# Fitting a minibinder to 3-hydroxyisobutyryl-CoA hydrolase

The surface this binder covers is a patchwork of helices and loops, where nonpolar leucine, valine and proline side chains lie among lysines and arginines. It belongs to 3-hydroxyisobutyryl-CoA hydrolase from Lactobacillales. The binder has 68 residues and three helices.

Target sequence: MTDSVVLYEEKNQIAYITINRPKALNAINHDVIAGLEQAFKQASDDDSVKGIVIQGSGEKAFVAGADLKFFVENVKAKTVDKIVDFTRQGHELLRDLETSKKPTIAVVDGLSLGGGSELALACQYIIATDKGSFGFPESGLGIYPGYGGLLRTNKFVGPELTKYYGLTGENISAADASEMGIVDALVPADEVEKTIEKLVAQGVPADKYQAHPLADKYQEMVTAFKAENIEHTLAGQAVEGVSPEFAAKVAKKVGYKSPNSVKVIQELVDAQTPASIDEGIQIELGQLSSMFGNPEAEEGLNAVIEGRRPDFSAFK

Starting design: MTEEEEEEEEEKEEAKTLKAILYIIYMNAKDQDDEDYDQNLKDIAQIAKDMIEGKLTLDDFLEFLKEN

This is the structural model for those sequences.
Amino acid sequence: MTDSVVLYEEKNQIAYITINRPKALNAINHDVIAGLEQAFKQASDDDSVKGIVIQGSGEKAFVAGADLKFFVENVKAKTVDKIVDFTRQGHELLRDLETSKKPTIAVVDGLSLGGGSELALACQYIIATDKGSFGFPESGLGIYPGYGGLLRTNKFVGPELTKYYGLTGENISAADASEMGIVDALVPADEVEKTIEKLVAQGVPADKYQAHPLADKYQEMVTAFKAENIEHTLAGQAVEGVSPEFAAKVAKKVGYKSPNSVKVIQELVDAQTPASIDEGIQIELGQLSSMFGNPEAEEGLNAVIEGRRPDFSAFK
Amino acid sequence: MTEEEEEEEEEKEEAKTLKAILYIIYMNAKDQDDEDYDQNLKDIAQIAKDMIEGKLTLDDFLEFLKEN
């Protein structure tokens, strides 16, 4: 008998919802989504529950992405409408977490990646430890973050940093996420529980996306990824205010990514910048069929399942 | 199908999922400099690299997860 993929425990009027696939680094599949839906509904409907925590089982990961099996099967079968339907279901869950009348708190005390980072971003509060991190590797797979990662990151940090992290796939440390205003509390592991109690007592935040000034250390990234500069930056060309070493490094990193993903991610970030969260969700849902129907998505997903690097050279 | 047979099938599917995730982590880390990230990410990326290079088996990694 196997343990449930989502565990539920109430302690001190707080519902702890734990994703429990540690042997798969807590990767999101249908059973995880269904388990989260059931657990969240239980916590929401229970008058004794004052706050809701989302956490991962194990010490190495919060949630390290989505389980690719379903996506590969449906890309090969040319049934991408099933991918769209599953992704819409996930968006509905994540938006319910974000709009909950009870505080929702993600505890990112390990690796979060792709859909895992997106799950954390959908919660009203994020607590991290120094083992926590965030990342969007999808551009290297011929796809894009499909659970609102670009959308919600953009609301925190603006379109330039969102393009930087979405295109390069560079990991965001817990320290950087805290400095950017994404992480509400960066604390030692032994302070997580009292921090949860503090945030639950504060209640639902008045403005999850309250403006947060970016530190000077991010200014080169912002300059490089402005609309007027980004084409030159991605080509490794000179940009005023951007060191040649930084531009060359970015061009190398992005040069390994899917050309279609690089194009579509920029279009999504631009379209989502003026959009509400609900509008932005519809914008990215509208691109899924085209993305997963694109040969670059098939190549990226097949390559990873086969344990080889994707070859996008035929698409350049 | 027995509960034992169901557990074995689930472990095989989880192992396939884990291999794909580790390869994504390895590939993404290889595309970037080996500069200091947080230690947890560095540890996972190194394990993924060792598996790709044949220095570490999937069973070794699954045992690592059980111990930590």

At the outset, the binder's first helix supplies much of the interface: L18 rests against target A24 and L25, I24 against target P137, L141 and V304, and I25 against target L111 and L113. Every structure here is modeled, and every verdict on binding is a prediction drawn from those models, with nothing measured.

Each variant makes one change to the working design, the best so far. Residues belong to the binder unless marked as the target's.

## 1. E to Q at position 11

E11, in the first helix, only grazes target K23. True or false: replacing its acid with an amide strengthens binding.

Result: False; predicted binding is essentially unchanged. Q11 has no lasting contact, the salt bridge from E14 to target R21 disappears, and N68 meets target K60. The charge at position 11 seems to matter little here, and E11 stays.

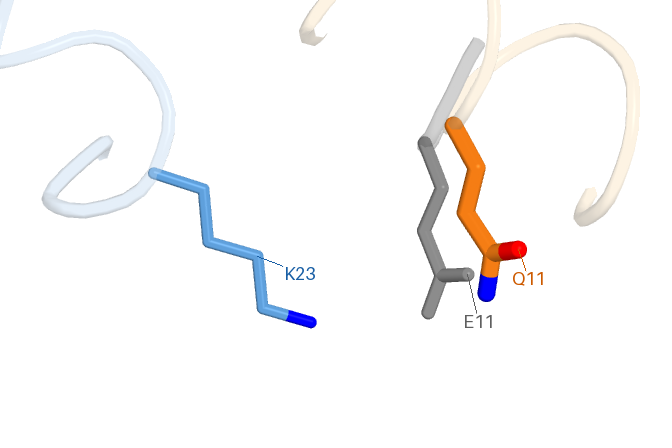
E to Q at position 11 beside target K23, with the old side chain gray, the new one orange and the target blue. The close-ups each come from a single predicted structure, whose polar contacts are dashed; the text follows the consensus of the predictions, so the two can differ.

## 2. E to L at position 10

E10, also in the first helix, hydrogen-bonds to target T2. Is a variant with leucine here predicted to bind more strongly?

Result: No, it appears comparable. L10 leans against target T2 without the hydrogen bond. Either the packing compensates or the bond is worth little, and the change is set aside.

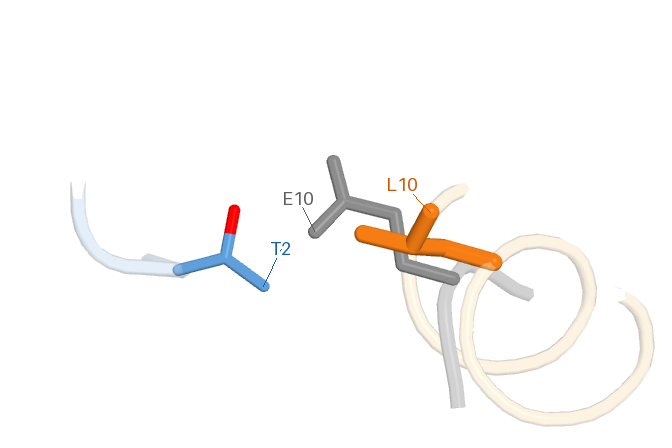
E to L at position 10, with target T2.

## 3. M to S at position 27

M27, late in the first helix, lies against target R309 and P310. True or false: a small, polar serine would boost affinity.

Result: False; computed affinity stays level. S27 only brushes those residues, while I24 gains contact with target L68. Methionine's bulk appears dispensable in this pose, but with nothing gained, M27 remains.

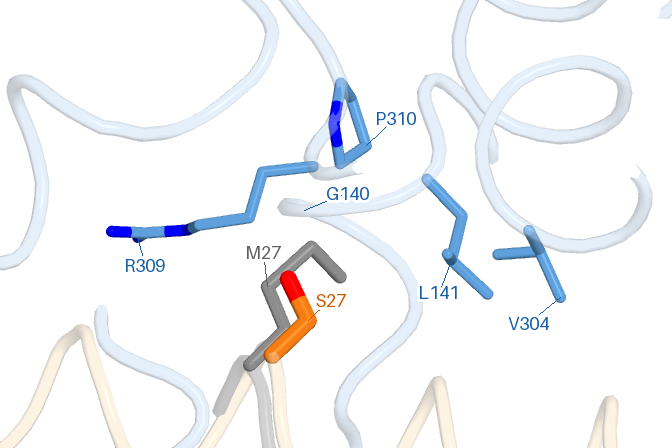
M to S at position 27, with target G140, L141, V304, R309 and P310.

## 4. A to V at position 20

A20, in the first helix, scarcely reaches target V304 and I305. Is there any binding penalty from a larger, branched valine?

Result: None; the prediction is a bonus, and this becomes the working design. V20 nestles against both residues, although N40 loses its hydrogen bond to the backbone of target K60 and I44 also parts from that lysine. The added methyl groups probably fill a nonpolar gap that alanine leaves open.

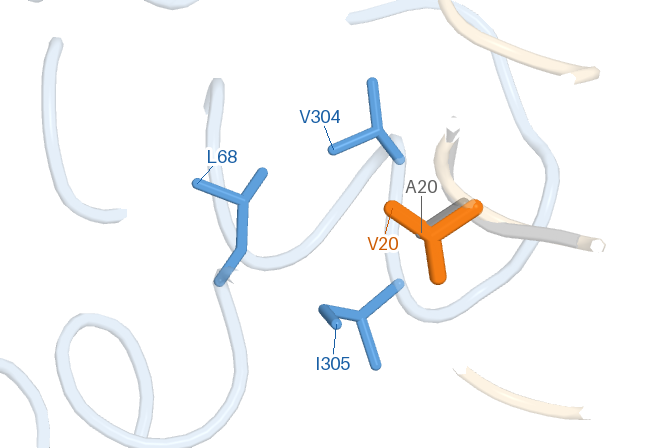
A to V at position 20, with target L68, V304 and I305.

## 5. E to T at position 10

E10 still hydrogen-bonds to target T2. Judge a variant with the shorter threonine: does binding drop?

Result: No, it holds steady in the model, and E10 is kept. T10 has no persistent partner, while I21 and L65 meet target L25. Since glutamate, leucine and threonine all serve, this position probably contributes little.

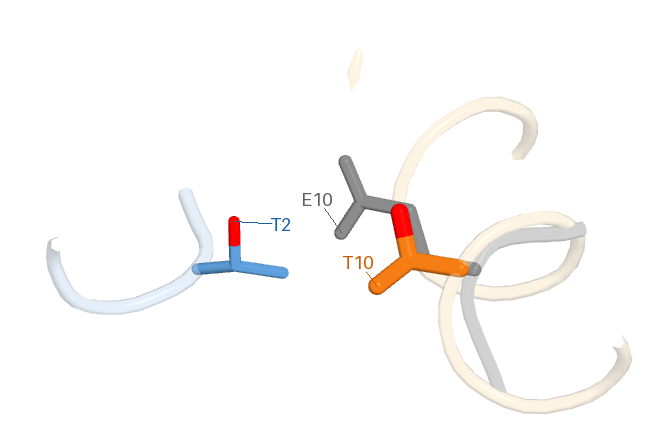
E to T at position 10, with target T2.

## 6. D to N at position 36

D36, in the second helix, makes no stable contact with the target. Is the asparagine version a better binder than the working design?

Result: Yes, it is predicted to be far better, and N36 joins V20 in the working design. N36 has no stable contact either, but the binder shifts on the target. V20 now reaches target L68, I21 meets target L25, and M27 meets target G307. Y23 gives up its hydrogen bond to the backbone of target R309, and E14 its salt bridge to target R21.

Contacts at position 36 cannot explain the gain. Removing a charge from an acidic stretch of the binder may ease internal repulsion and favor the new pose.

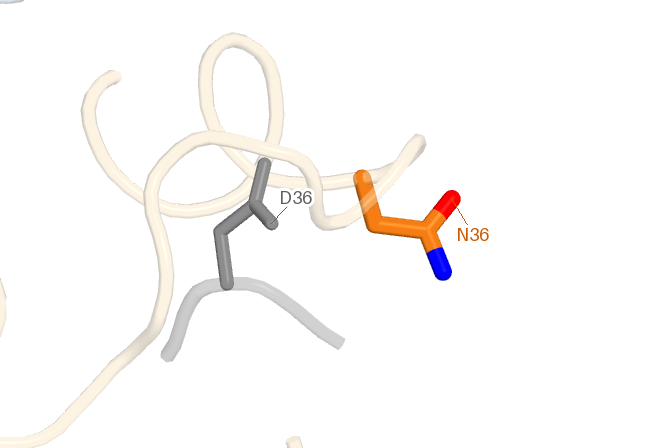
D to N at position 36, with the old binder laid onto the new pose and no target residue close enough to draw.

## 7. D to T at position 38

In the shifted pose, D38 of the second helix forms a salt bridge with target R309. True or false: threonine here strengthens binding.

Result: False; predicted binding gets far weaker, so D38 stays. The binder moves again, leaving T38 skimming target D130, K131, G132 and S173. V20 loses target L68, I21 loses target L25, and Y23 regains its earlier hydrogen bond. Short, branched threonine may be unable to hold the target loop around R309, letting the pose slip.

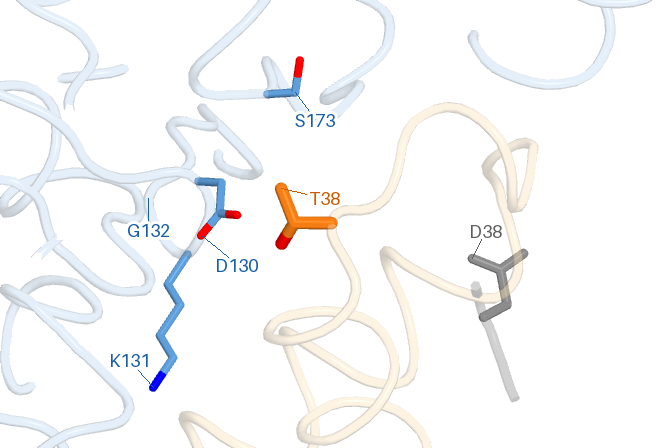
D to T at position 38, with the old binder laid onto the new pose, near target D130, K131, G132 and S173.

## 8. F to W at position 64

F64, in the third helix, touches target K60 in the starting design but now has no regular partner. Is the tryptophan variant predicted to bind more strongly?

Result: No, it looks comparable, and F64 remains. W64 finds no partner either, so the larger ring presumably has nothing to bury against on the target.

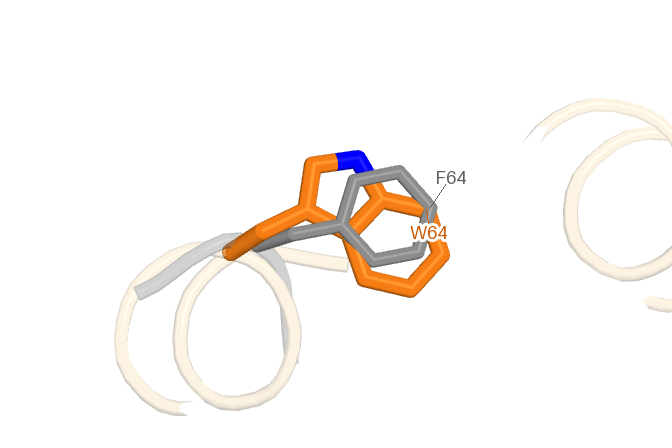
F to W at position 64, with no target residue near enough to show.

## 9. D to A at position 59

D59, in the third helix, lies against target K60 and forms a salt bridge with it. True or false: alanine would boost affinity.

Result: False; modeled affinity stays level, and D59 is retained. A59 loses both interactions, L58 also leaves target K60, and T57 meets target E59. Surface salt bridges compete with water and often add little, which may be the case here.

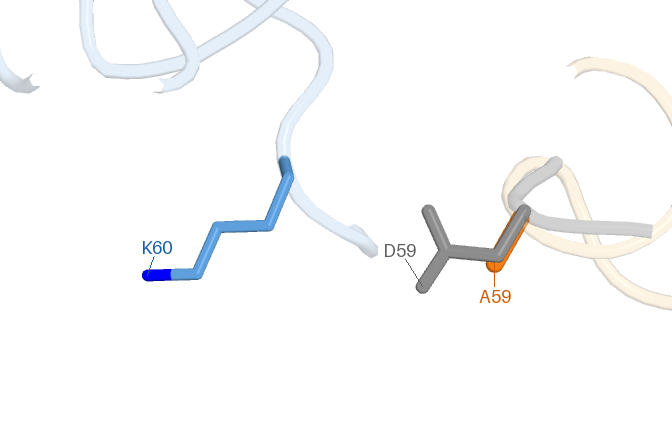
D to A at position 59, with target K60.

## 10. D to Y at position 31

D31, in the loop after the first helix, touches target K252 and Y256 and pairs its charge with that lysine. Is there any penalty from tyrosine?

Result: None is predicted, and no bonus either. Y31 lies along target K252, K253 and Y256 without the salt bridge. Ring packing may make up for the lost charge pair. The working design keeps D31.

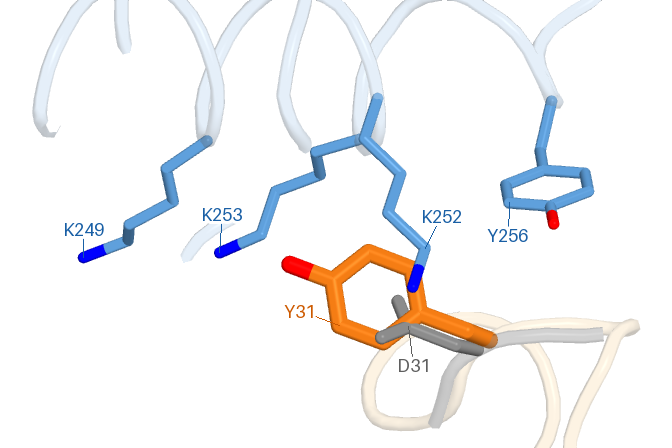
D to Y at position 31, with target K249, K252, K253 and Y256.

## 11. E to K at position 67

E67, at the end of the third helix, has no sustained contact with the target. Judge this charge reversal: does binding drop?

Result: No, computed binding holds steady. K67 is equally unengaged and the other contacts are unaltered, suggesting that the target hardly senses this charge. E67 stays.

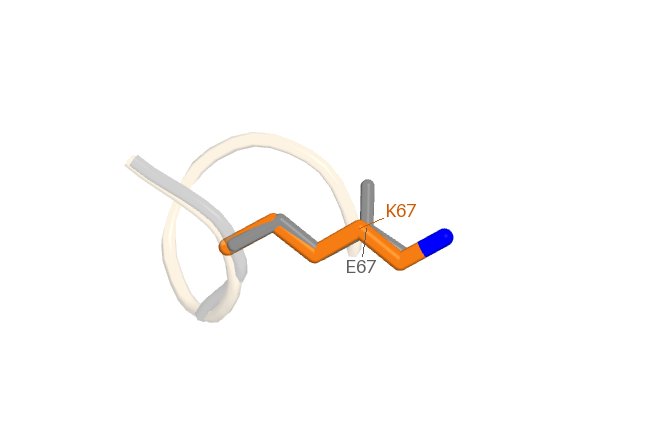
E to K at position 67, with no target residue close enough to draw.

## 12. L to A at position 18

L18, in the first helix, sits against target L25. Does the alanine version bind better than the working design?

Result: No, it is predicted to be a poorer binder, and L18 is kept. A18 still touches target L25, but L58 loses that same leucine and V20 loses target L68. A methyl group buries much less surface than leucine does, so this nonpolar cluster probably loosens even though the contact survives.

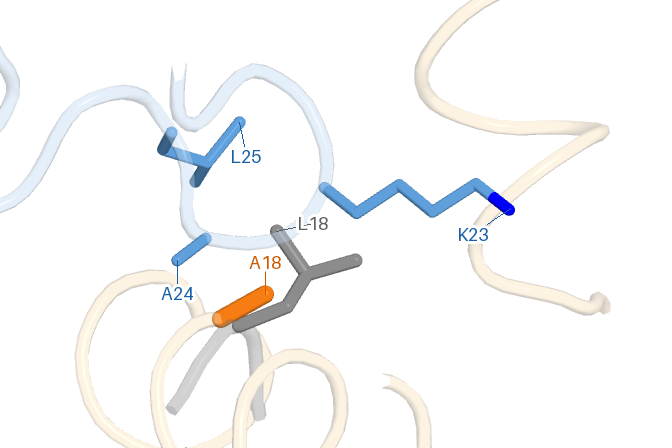
L to A at position 18, with target K23, A24 and L25.

## 13. M to W at position 27

M27 now rests on target V304, G307 and R308. True or false: tryptophan here strengthens binding.

Result: False; modeled binding gets far weaker, and the change is dropped. W27 lies against target R308, R309 and P310 in a displaced pose. Y23 loses target V304, and D31 trades its salt bridge with target K252 for target K257 and R309. Serine is tolerated here, albeit in the earlier pose, so the likely trouble is a rigid ring too large for the space.

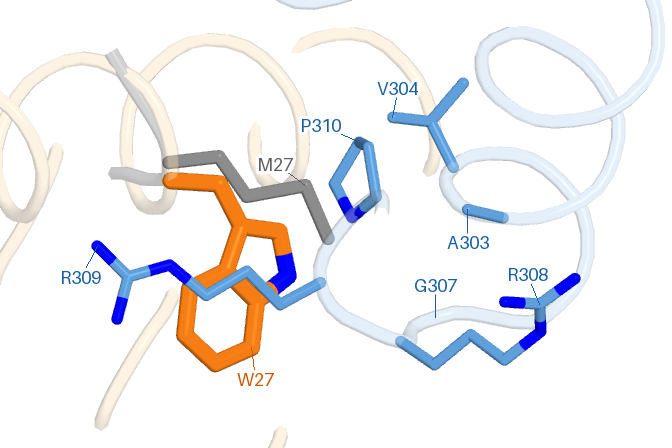
M to W at position 27, with target A303, V304, G307, R308, R309 and P310.

## 14. Q to F at position 32

The loop residue Q32 touches target Y256, and its own backbone hydrogen-bonds to target R309. Is the phenylalanine variant predicted to bind more strongly?

Result: No, it appears to bind far more weakly, so Q32 remains. F32 has no dependable contact, and as the binder shifts, V20 leaves target L68 and I21 leaves target L25. Phenylalanine has the same backbone groups, so the lost hydrogen bond suggests that its ring alters how the loop sits.

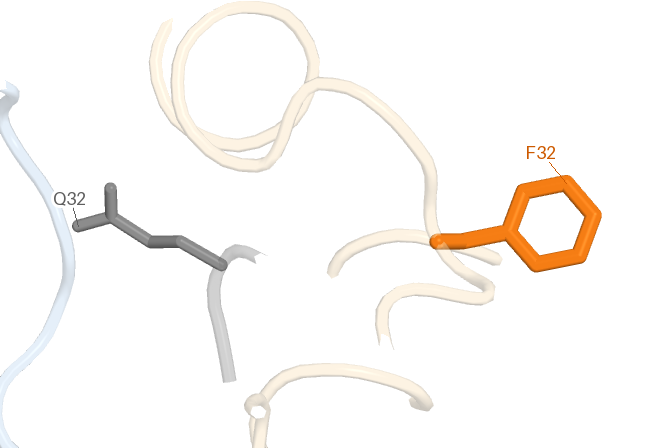
Q to F at position 32, with the old binder laid onto the new pose and no target residue near enough to show.

## 15. D to E at position 38

D38 pairs its charge with target R309. True or false: lengthening it to glutamate would boost affinity.

Result: False; expected affinity stays level, and D38 is retained. E38 preserves the salt bridge, while Q32 reaches target P310 and the backbone of D34 hydrogen-bonds to target R309. The flexible arginine probably accommodates the extra length.

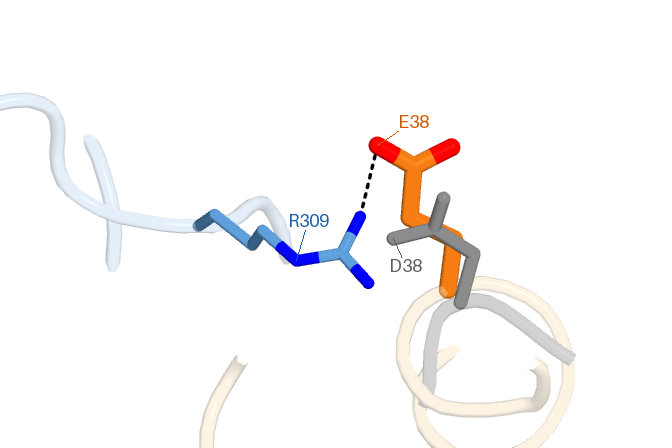
D to E at position 38, with target R309.

## 16. D to Q at position 38

Here a neutral amide replaces the acid that bridges to target R309. Is there any binding penalty?

Result: None in the prediction, and no bonus, so D38 stays. Q38 hydrogen-bonds to the backbone of target G307 instead. Aspartate, glutamate and glutamine all engage this target loop, whereas threonine does not, so a polar link to it seems more important than charge.

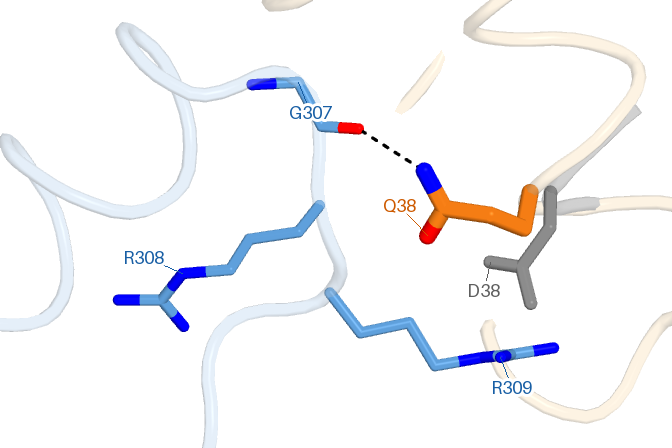
D to Q at position 38, with target G307, R308 and R309.

## 17. I to E at position 52

I52, in the second helix, leans on target K23. Judge the glutamate variant: does binding drop?

Result: No, predicted binding holds steady, and I52 stays. E52 forms neither a salt bridge nor any other lasting contact, while E13, E14 and I21 pick up target K69, A24 and A64, respectively. Placing an acid near a lysine evidently does not guarantee a pairing.

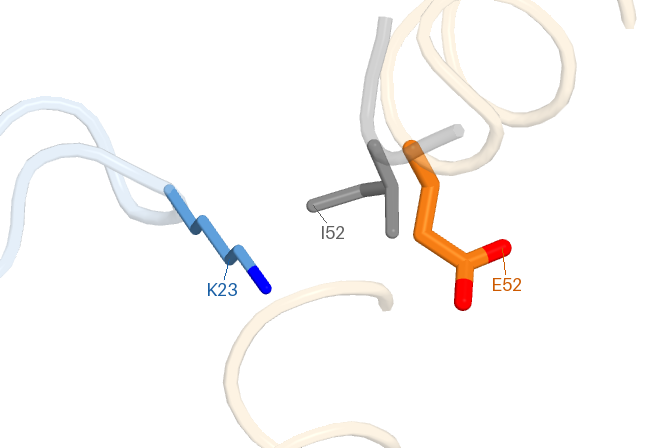
I to E at position 52, with target K23.

## What the target wants

The best design overall is variant 6, which carries A to V at position 20 and D to N at position 36. It is predicted to bind far better than the start, with a confidently modeled interface.

Final design: MTEEEEEEEEEKEEAKTLKVILYIIYMNAKDQDDENYDQNLKDIAQIAKDMIEGKLTLDDFLEFLKEN

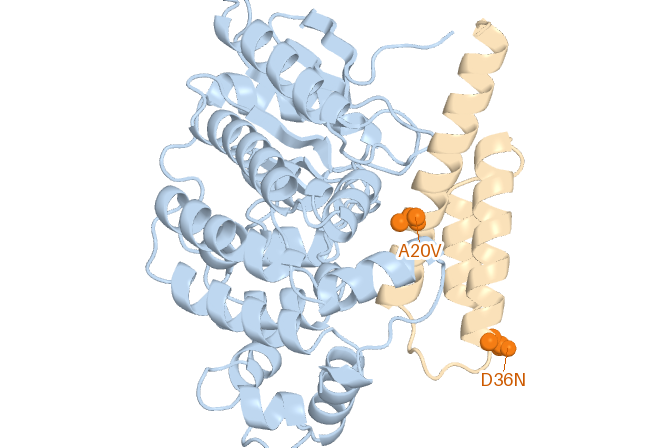
The final complex, with the target pale blue, the binder pale orange and the side chains that differ from the start as orange spheres.

The predictions favor a nonpolar face on the first helix, with valine at position 20 against target L68, V304 and I305, and leucine at position 18 against target L25. I21, Y23, I24 and I25 extend that face, while T17 hydrogen-bonds to target D67 and N28 to target G169 and K257, though no variant tests these positions.

Beyond that helix, they favor glutamine at position 32 and a polar side chain at position 38 that can bond to the target loop from G307 to R309. They also prefer asparagine to aspartate at position 36, apparently for indirect reasons. Positions 10, 11, 31, 52, 59, 64 and 67 tolerate the changes tried, even some that remove a salt bridge.

The changes to avoid, on these predictions, are trimming position 18 to alanine and, above all, placing a large aromatic ring at position 27 or 32 or threonine at position 38, each of which moves the binder out of its favored pose.